User: The target is ADP-ribose pyrophosphatase.
Target sequence: MTDTADFPHDPFDPEDSTPAGWLSEQELTGARSHLPLVYVDAVPVRVDDSGDVVAVGLLLRVSRTGVMTRALVSGRVMYHERLRDALLRHIEKDLGPVALPQIPSSPQPFTVAEYFPTPGVTAYYDARQHAVSMAYVVPVTGDCRPQQHALDLAWLTPEQACSEEVQAEMYGGQGTLLKQAMAHVGRLA
Starting binder: ESLTEEDREYLEELAEEYKEKLKENPGNSEAIIREFQRKVYDFLKGRGYNFKFMREILEKYYQQVQ

Backbone model:
Amino acid sequence: MTDTADFPHDPFDPEDSTPAGWLSEQELTGARSHLPLVYVDAVPVRVDDSGDVVAVGLLLRVSRTGVMTRALVSGRVMYHERLRDALLRHIEKDLGPVALPQIPSSPQPFTVAEYFPTPGVTAYYDARQHAVSMAYVVPVTGDCRPQQHALDLAWLTPEQACSEEVQAEMYGGQGTLLKQAMAHVGRLA
Amino acid sequence: ESLTEEDREYLEELAEEYKEKLKENPGNSEAIIREFQRKVYDFLKGRGYNFKFMREILEKYYQQVQ
């Protein structure tokens, strides 16, 4: 008869009813005052049979002040969440459950964007927080549909995505990330 | 680009409808505003207006219903 052994705590125990890593507004404000936060950015792309990027997916969102902008898939990495899992969660959140993202087991970001609440520390500024974002190019092969908070999903060529007009329509610093993504994939071609 | 008289009239009626919904449901304002913005966007897209113009109209009507 096998001895009863002490089992390690299971961090995925369903009896832990509080969502791990979710913060109230007050808790998030407190965290932002004391810690850098971790984000992921995803640039969803369509690739052809040769592996060349032929389209980039940009969400259309409306800001709290009524301004329509183009945006990447983006979001906070939660406590105890792997970067790959955060990518999958945010892609499903923004592009739907059948987007079919092609993410390897150990995905490599094409860049790291460091946001500071003080202008001029880096090229990235966010008055709310110090944040570190790992940014990824993510091939999506499924039926991508804009979800809850997006008005639309537009597919642009890499040339269109880097145009001055589209860059001026991008949310925050995501235009810079998009250009870096397009340069990154062009080096691989 | 400019709104046709018909399109402007539709959007004005929609804005009045949603202004009233906001008054009647103060605890649900974010969802109501989101629904309004989607209806305005879908209408404008279906009429073929360009992105810059649609942005101007969405911003206008967002301010109008507040």

Expert: All structures and effects on binding here are a prediction model's best guesses, not measurements.

User: Indicate whether the binder edits M54->D + L58->Y + Y62->S raise, lower or preserve binding.

Expert: They are predicted to lower it. In the binder's third helix, Y58 adds target V62 and L151 to the M68 contact leucine had, but D54 loses methionine's faint touch on M68. Y62 lay along target loop R64, T65 and G66, hydrogen-bonding to the R64 backbone, whereas serine only grazes G66. That loss may outweigh the gains, which include a bond from binder E59 to the target M68 backbone.

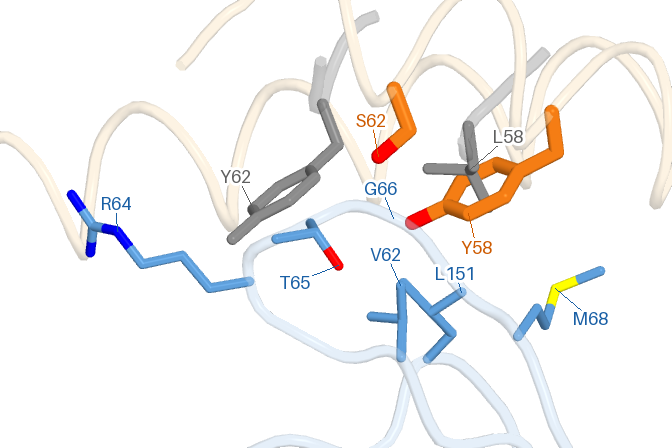
L58->Y and Y62->S beside target V62, R64, T65, G66, M68 and L151, with old side chains gray, new ones orange and target residues blue. These views use one predicted model apiece and draw its polar contacts as dashes; only those that persist from model to model count as bonds in the text.

User: Does R38->K + R55->S + Y62->L make this a weaker binder?

Expert: No, a stronger one in the prediction, and this candidate becomes the parent sequence. S55 stays against target M68 and adds a hydrogen bond to its backbone, while binder F51 and M54 gain contact with target T69 and M68, respectively. K38, in the second helix, keeps arginine's backbone bond to target L151 but not A150, and L62 retains only target T65. A closer fit around M68 may offset those losses.

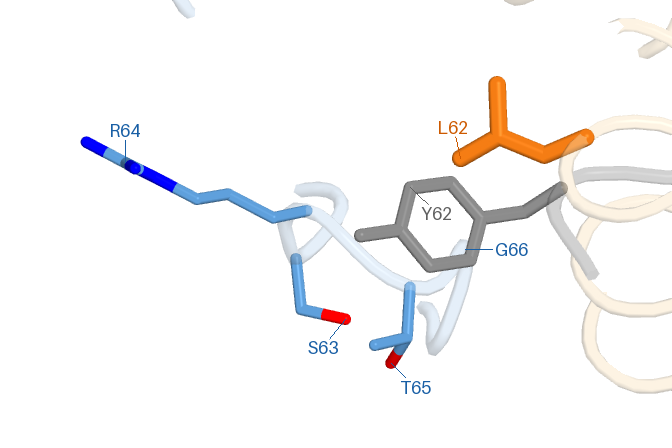
Y62->L beside target S63, R64, T65 and G66.

User: Would K38->Q + Y41->L + F51->L + S55->K be preferred over the parent sequence?

Expert: No, the parent sequence is predicted to bind far better, and the candidate has no reliable modelled placement. In the parent sequence, binder Y41 and F51 both cover target L60 and M68, and Y41 hydrogen-bonds to target D152. Shrinking both rings plausibly undermines this core, though the other edits may contribute.

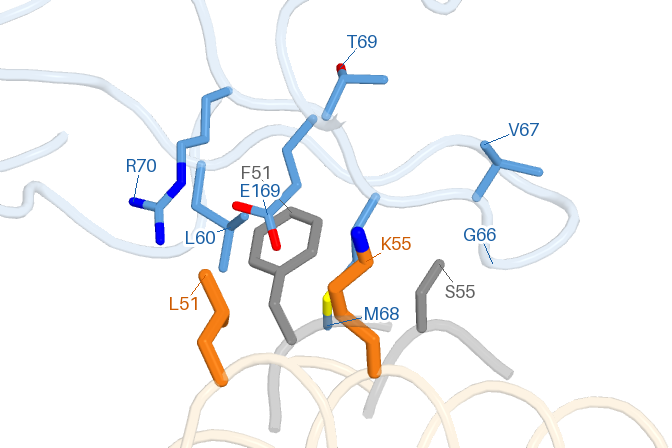
F51->L and S55->K near target L60, M68, T69, R70 and E169.

User: Would K38->M + F51->H + E59->H count as affinity maturation?

Expert: No, predicted affinity erodes sharply. M38 still touches target L151, but its side chain cannot replace lysine's hydrogen bond to that backbone. H51 keeps most of phenylalanine's neighbours, yet puts a polar ring against the greasy target L60 and M68. Either could be costly, despite H59 trading contact with target G66 for a backbone bond to T65.

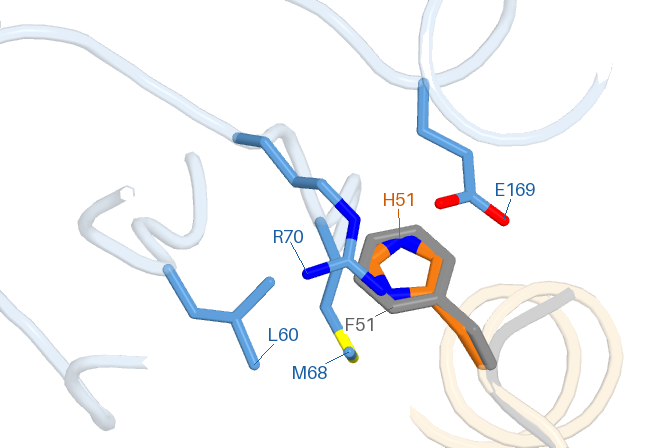
F51->H with target L60, M68, R70 and E169, the old binder laid onto the new pose.

User: Relative to the parent sequence, would K38->Q + L62->H raise or lower binding?

Expert: Raise it, according to the model, so both edits carry forward. Q38 preserves the bond to the target L151 backbone without lysine's charge. Where leucine met only target T65, H62 also reaches G66 and hydrogen-bonds to the R64 backbone. Binder L58 gains target V62 as well. A ring that can donate a hydrogen bond seems to suit this loop, although neither edit is isolated.

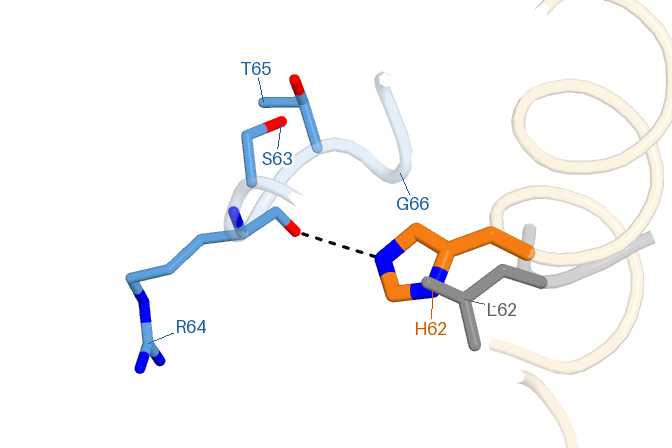
L62->H beside target S63, R64, T65 and G66.

User: Indicate whether Q38->E + H62->F raises, lowers or preserves binding.

Expert: It lowers predicted binding. E38 loses the bond to target L151 and only skims that residue. F62 lies along the target loop but gives up the R64 backbone bond, and binder L58 leaves target V62. Neither new side chain normally donates a hydrogen bond, which probably matters here.

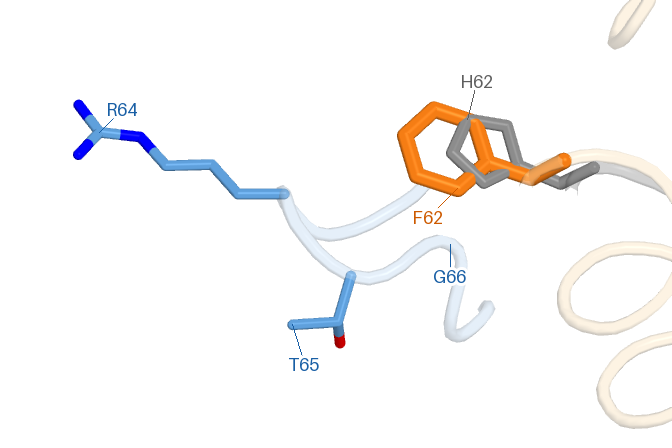
H62->F against target R64, T65 and G66.

User: Does R34->L + Q37->E + F51->V + E59->Q weaken the binder?

Expert: No, predicted binding is about unchanged, and the parent sequence stays. L34 drops arginine's backbone bond to target Q148, V51 keeps only target L60 and E169, and binder H62 loses its bond to target R64. E37 still meets target V62, while Q59 adds target V67 and binder L58 adds target G66. These modest gains do not clearly explain why the losses are tolerated.

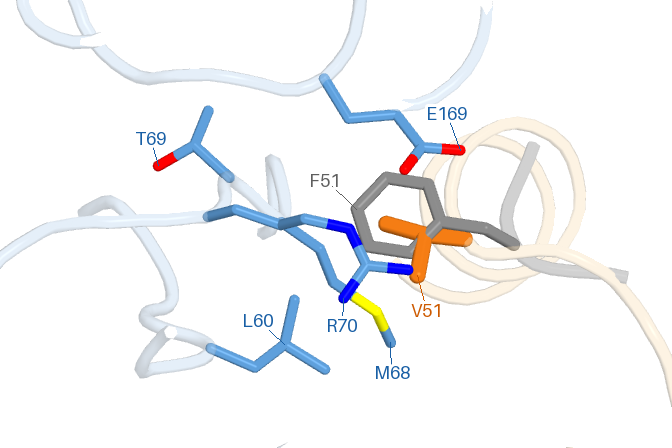
F51->V near target L60, M68, T69, R70 and E169.

User: Would Y41->F + F51->L be preferred for engaging the target?

Expert: No, the model favors the parent sequence. F41 keeps tyrosine's contacts with target L60, M68, L151 and D152, but lacks the hydroxyl that bonded to D152. L51 no longer reaches target T69 or R70. Since a candidate with valine at 51 holds level, the missing hydroxyl is a reasonable suspect.

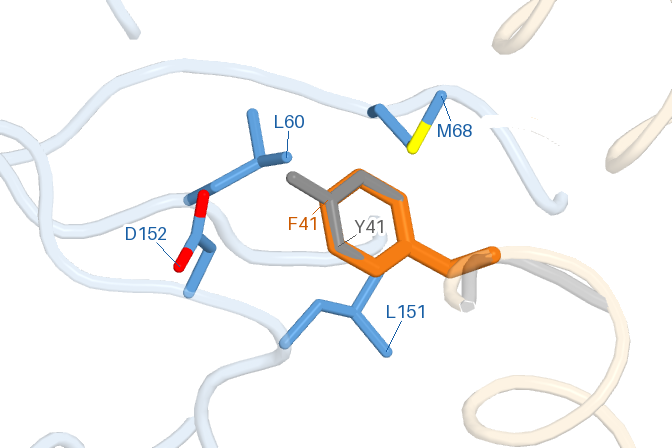
Y41->F with target L60, M68, L151 and D152, the old binder laid onto the new pose.

User: Would Y41->R + F51->H + Q63->K be an affinity-maturing change?

Expert: No, it erodes computed affinity. R41 forms a salt bridge with target D152 but loses M68. H51 bonds to the target M68 backbone while leaving L60, T69 and R70, and K63 gives up glutamine's backbone bond to target T65. The new polar links apparently cannot replace aromatic cover over the hydrophobic patch.

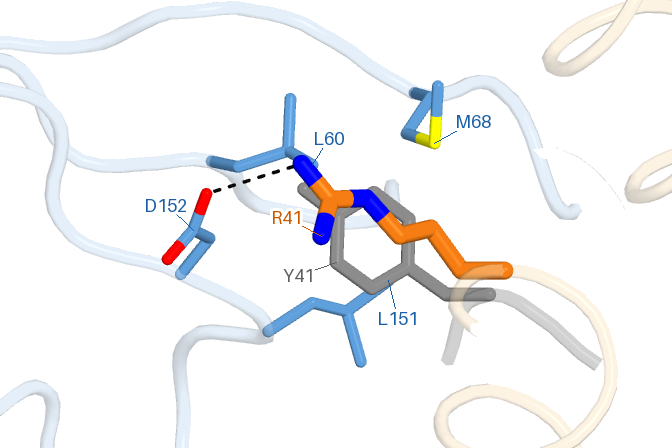
Y41->R beside target L60, M68, L151 and D152.

User: Would R34->K + Y41->R + F51->Y + E59->K raise or lower binding?

Expert: Lower it, and by a wide predicted margin. The model cannot place this candidate with confidence, so its contacts are unknown. The edits remove the binder Y41 ring from the core, add a hydroxyl to the ring at 51 and make the binder more positive. Any of these might contribute.

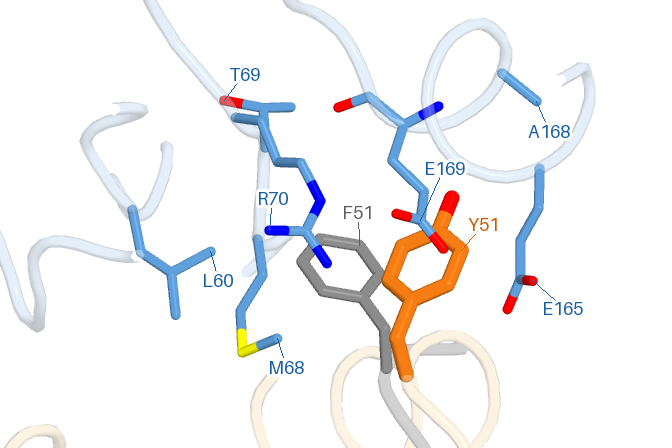
F51->Y near target L60, M68, R70 and E169, the variant laid onto the earlier design's pose.

User: Indicate whether Q37->R + F51->M + E59->D + H62->L raises, lowers or preserves binding.

Expert: It is predicted to lower it greatly. R37 still meets target V62, and D59 shifts from target G66 to T65. M51 loses target T69 and R70, while L62 loses the target R64 bond and only brushes the loop. Binder S55 gains a backbone bond to target G66, but binder R34, S55 and L58 all shed other contacts, suggesting a general loosening.

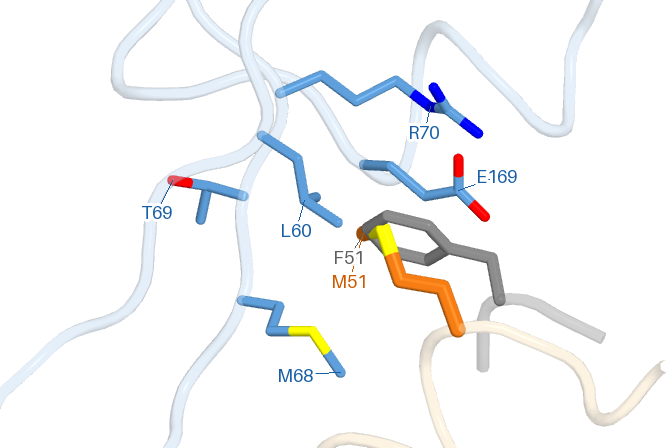
F51->M near target L60, M68, T69, R70 and E169.

User: Does Q37->N + M54->V + S55->R + E59->L make for a weaker binder?

Expert: No, the prediction is a stronger one, and it becomes the parent sequence. V54 rests against target M68, which methionine was only grazing, and L59 replaces a charge beside target G66 with a nonpolar surface. Both may help. However, R55 touches target M68 without serine's backbone bond, N37 has only faint contacts, and binder R34 and L58 lose target Q148 and M68, respectively. The contacts only partly explain the gain.

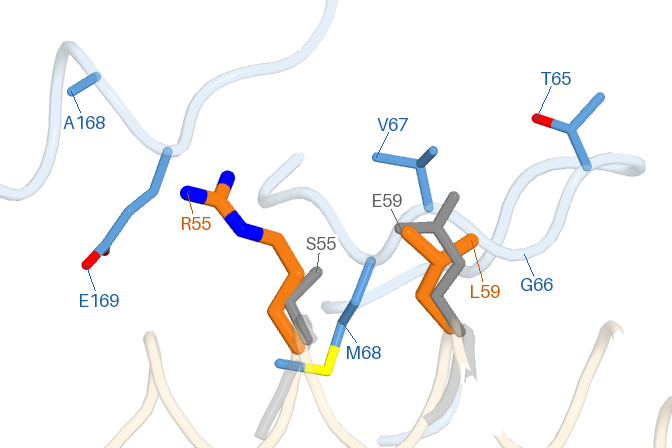
E59->L and S55->R near target T65, G66, V67, M68 and E169.

User: Would F51->I + R55->L be preferred over the parent sequence?

Expert: No, the parent sequence is far ahead in predicted binding. I51 loses target L60, M68 and E169 and scarcely reaches R70. L55 stays on target M68 and binder L58 moves there from target V62, but binder Y41 and V54 both lose M68. The core seems to be disturbed well beyond the edited positions.

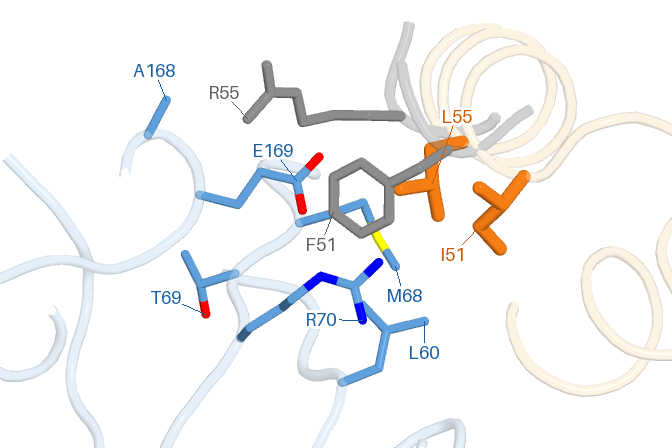
F51->I and R55->L near target L60, M68, R70 and E169.

User: Would F51->H + R55->Y + L58->Y mature affinity?

Expert: No, predicted affinity falls steeply, with no dependable binding pose. In the parent sequence, binder F51 and R55 meet target M68, and binder L58 meets target V62. A more polar ring and two bulky tyrosines may fit this surface poorly, but there are no new contacts to confirm that.

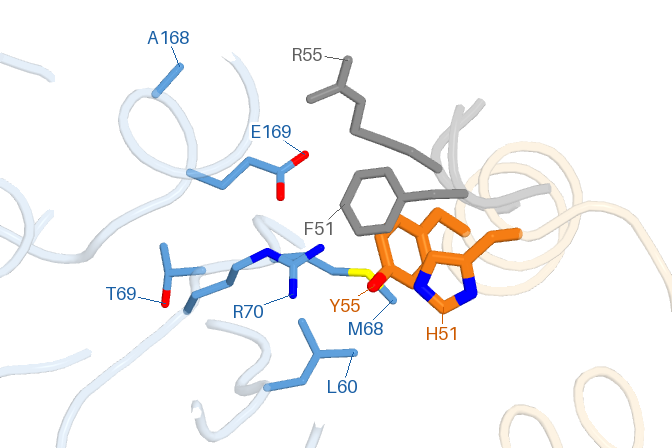
F51->H and R55->Y near target L60, M68, R70 and E169.

User: Relative to the parent sequence, would R55->P + Q63->N raise or lower binding?

Expert: Lower it substantially, the model suggests. Contacts change little: P55 still meets target M68, N63 skims target T65 as glutamine did, binder L58 gains target M68 and binder F51 loses target E169. Proline lacks the backbone NH that a helix needs, so strain in the third helix is a plausible cause.

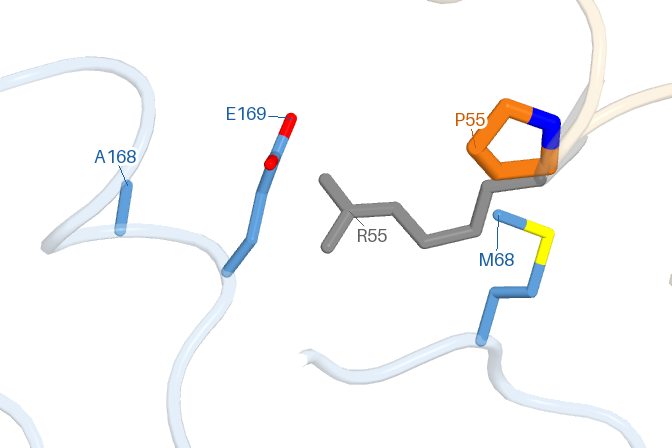
R55->P beside target M68, A168 and E169.

User: Indicate whether V54->L + R55->W + H62->Y raises, lowers or preserves binding.

Expert: It lowers predicted binding considerably. L54 and W55 both keep target M68, and W55 adds target E169. Y62 retains the bond to the target R64 backbone and lies along the loop. The contacts do not explain the drop, though enlarging so many residues could cause crowding.

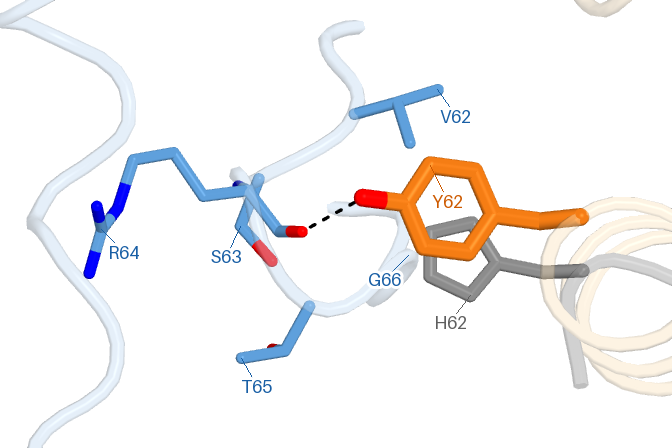
H62->Y beside target V62, S63, R64, T65 and G66.

User: Which design comes out best, and what does this target want from a binder?

Expert: The best carries Q37->N + R38->Q + M54->V + E59->L + Y62->H, with binder position 55 back at arginine. It is predicted to bind far better than the start, with a confidently modelled interface.
Final binder: ESLTEEDREYLEELAEEYKEKLKENPGNSEAIIREFNQKVYDFLKGRGYNFKFVREILLKYHQQVQ

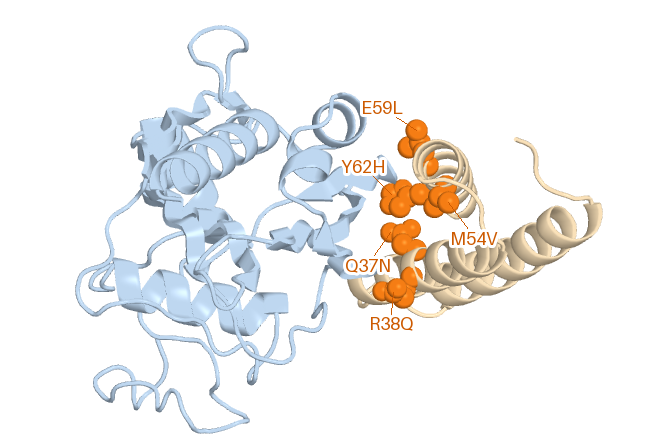
The final complex, with the target pale blue, the binder pale orange and side chains that differ from the start as orange spheres.

The predictions favor an aromatic core of binder Y41 and F51 over target L60 and M68, with the tyrosine hydroxyl bonded to target D152. They also favor hydrogen-bond donors at binder 38 and 62, here glutamine and histidine, facing the backbone of target L151 and R64. Along the third helix, modest nonpolar side chains at binder 54, 58 and 59 suit target M68, V62 and G66, while 55 accepts serine or arginine against M68. Binder K45 and E30 add salt bridges to target D152 and R64.

The predictions argue against replacing Y41, removing the donor at binder 38, or putting proline or a large ring at 55. Replacing F51 is risky too, since only the candidate with valine holds level. Every candidate combines edits, so these preferences for individual positions remain inferences.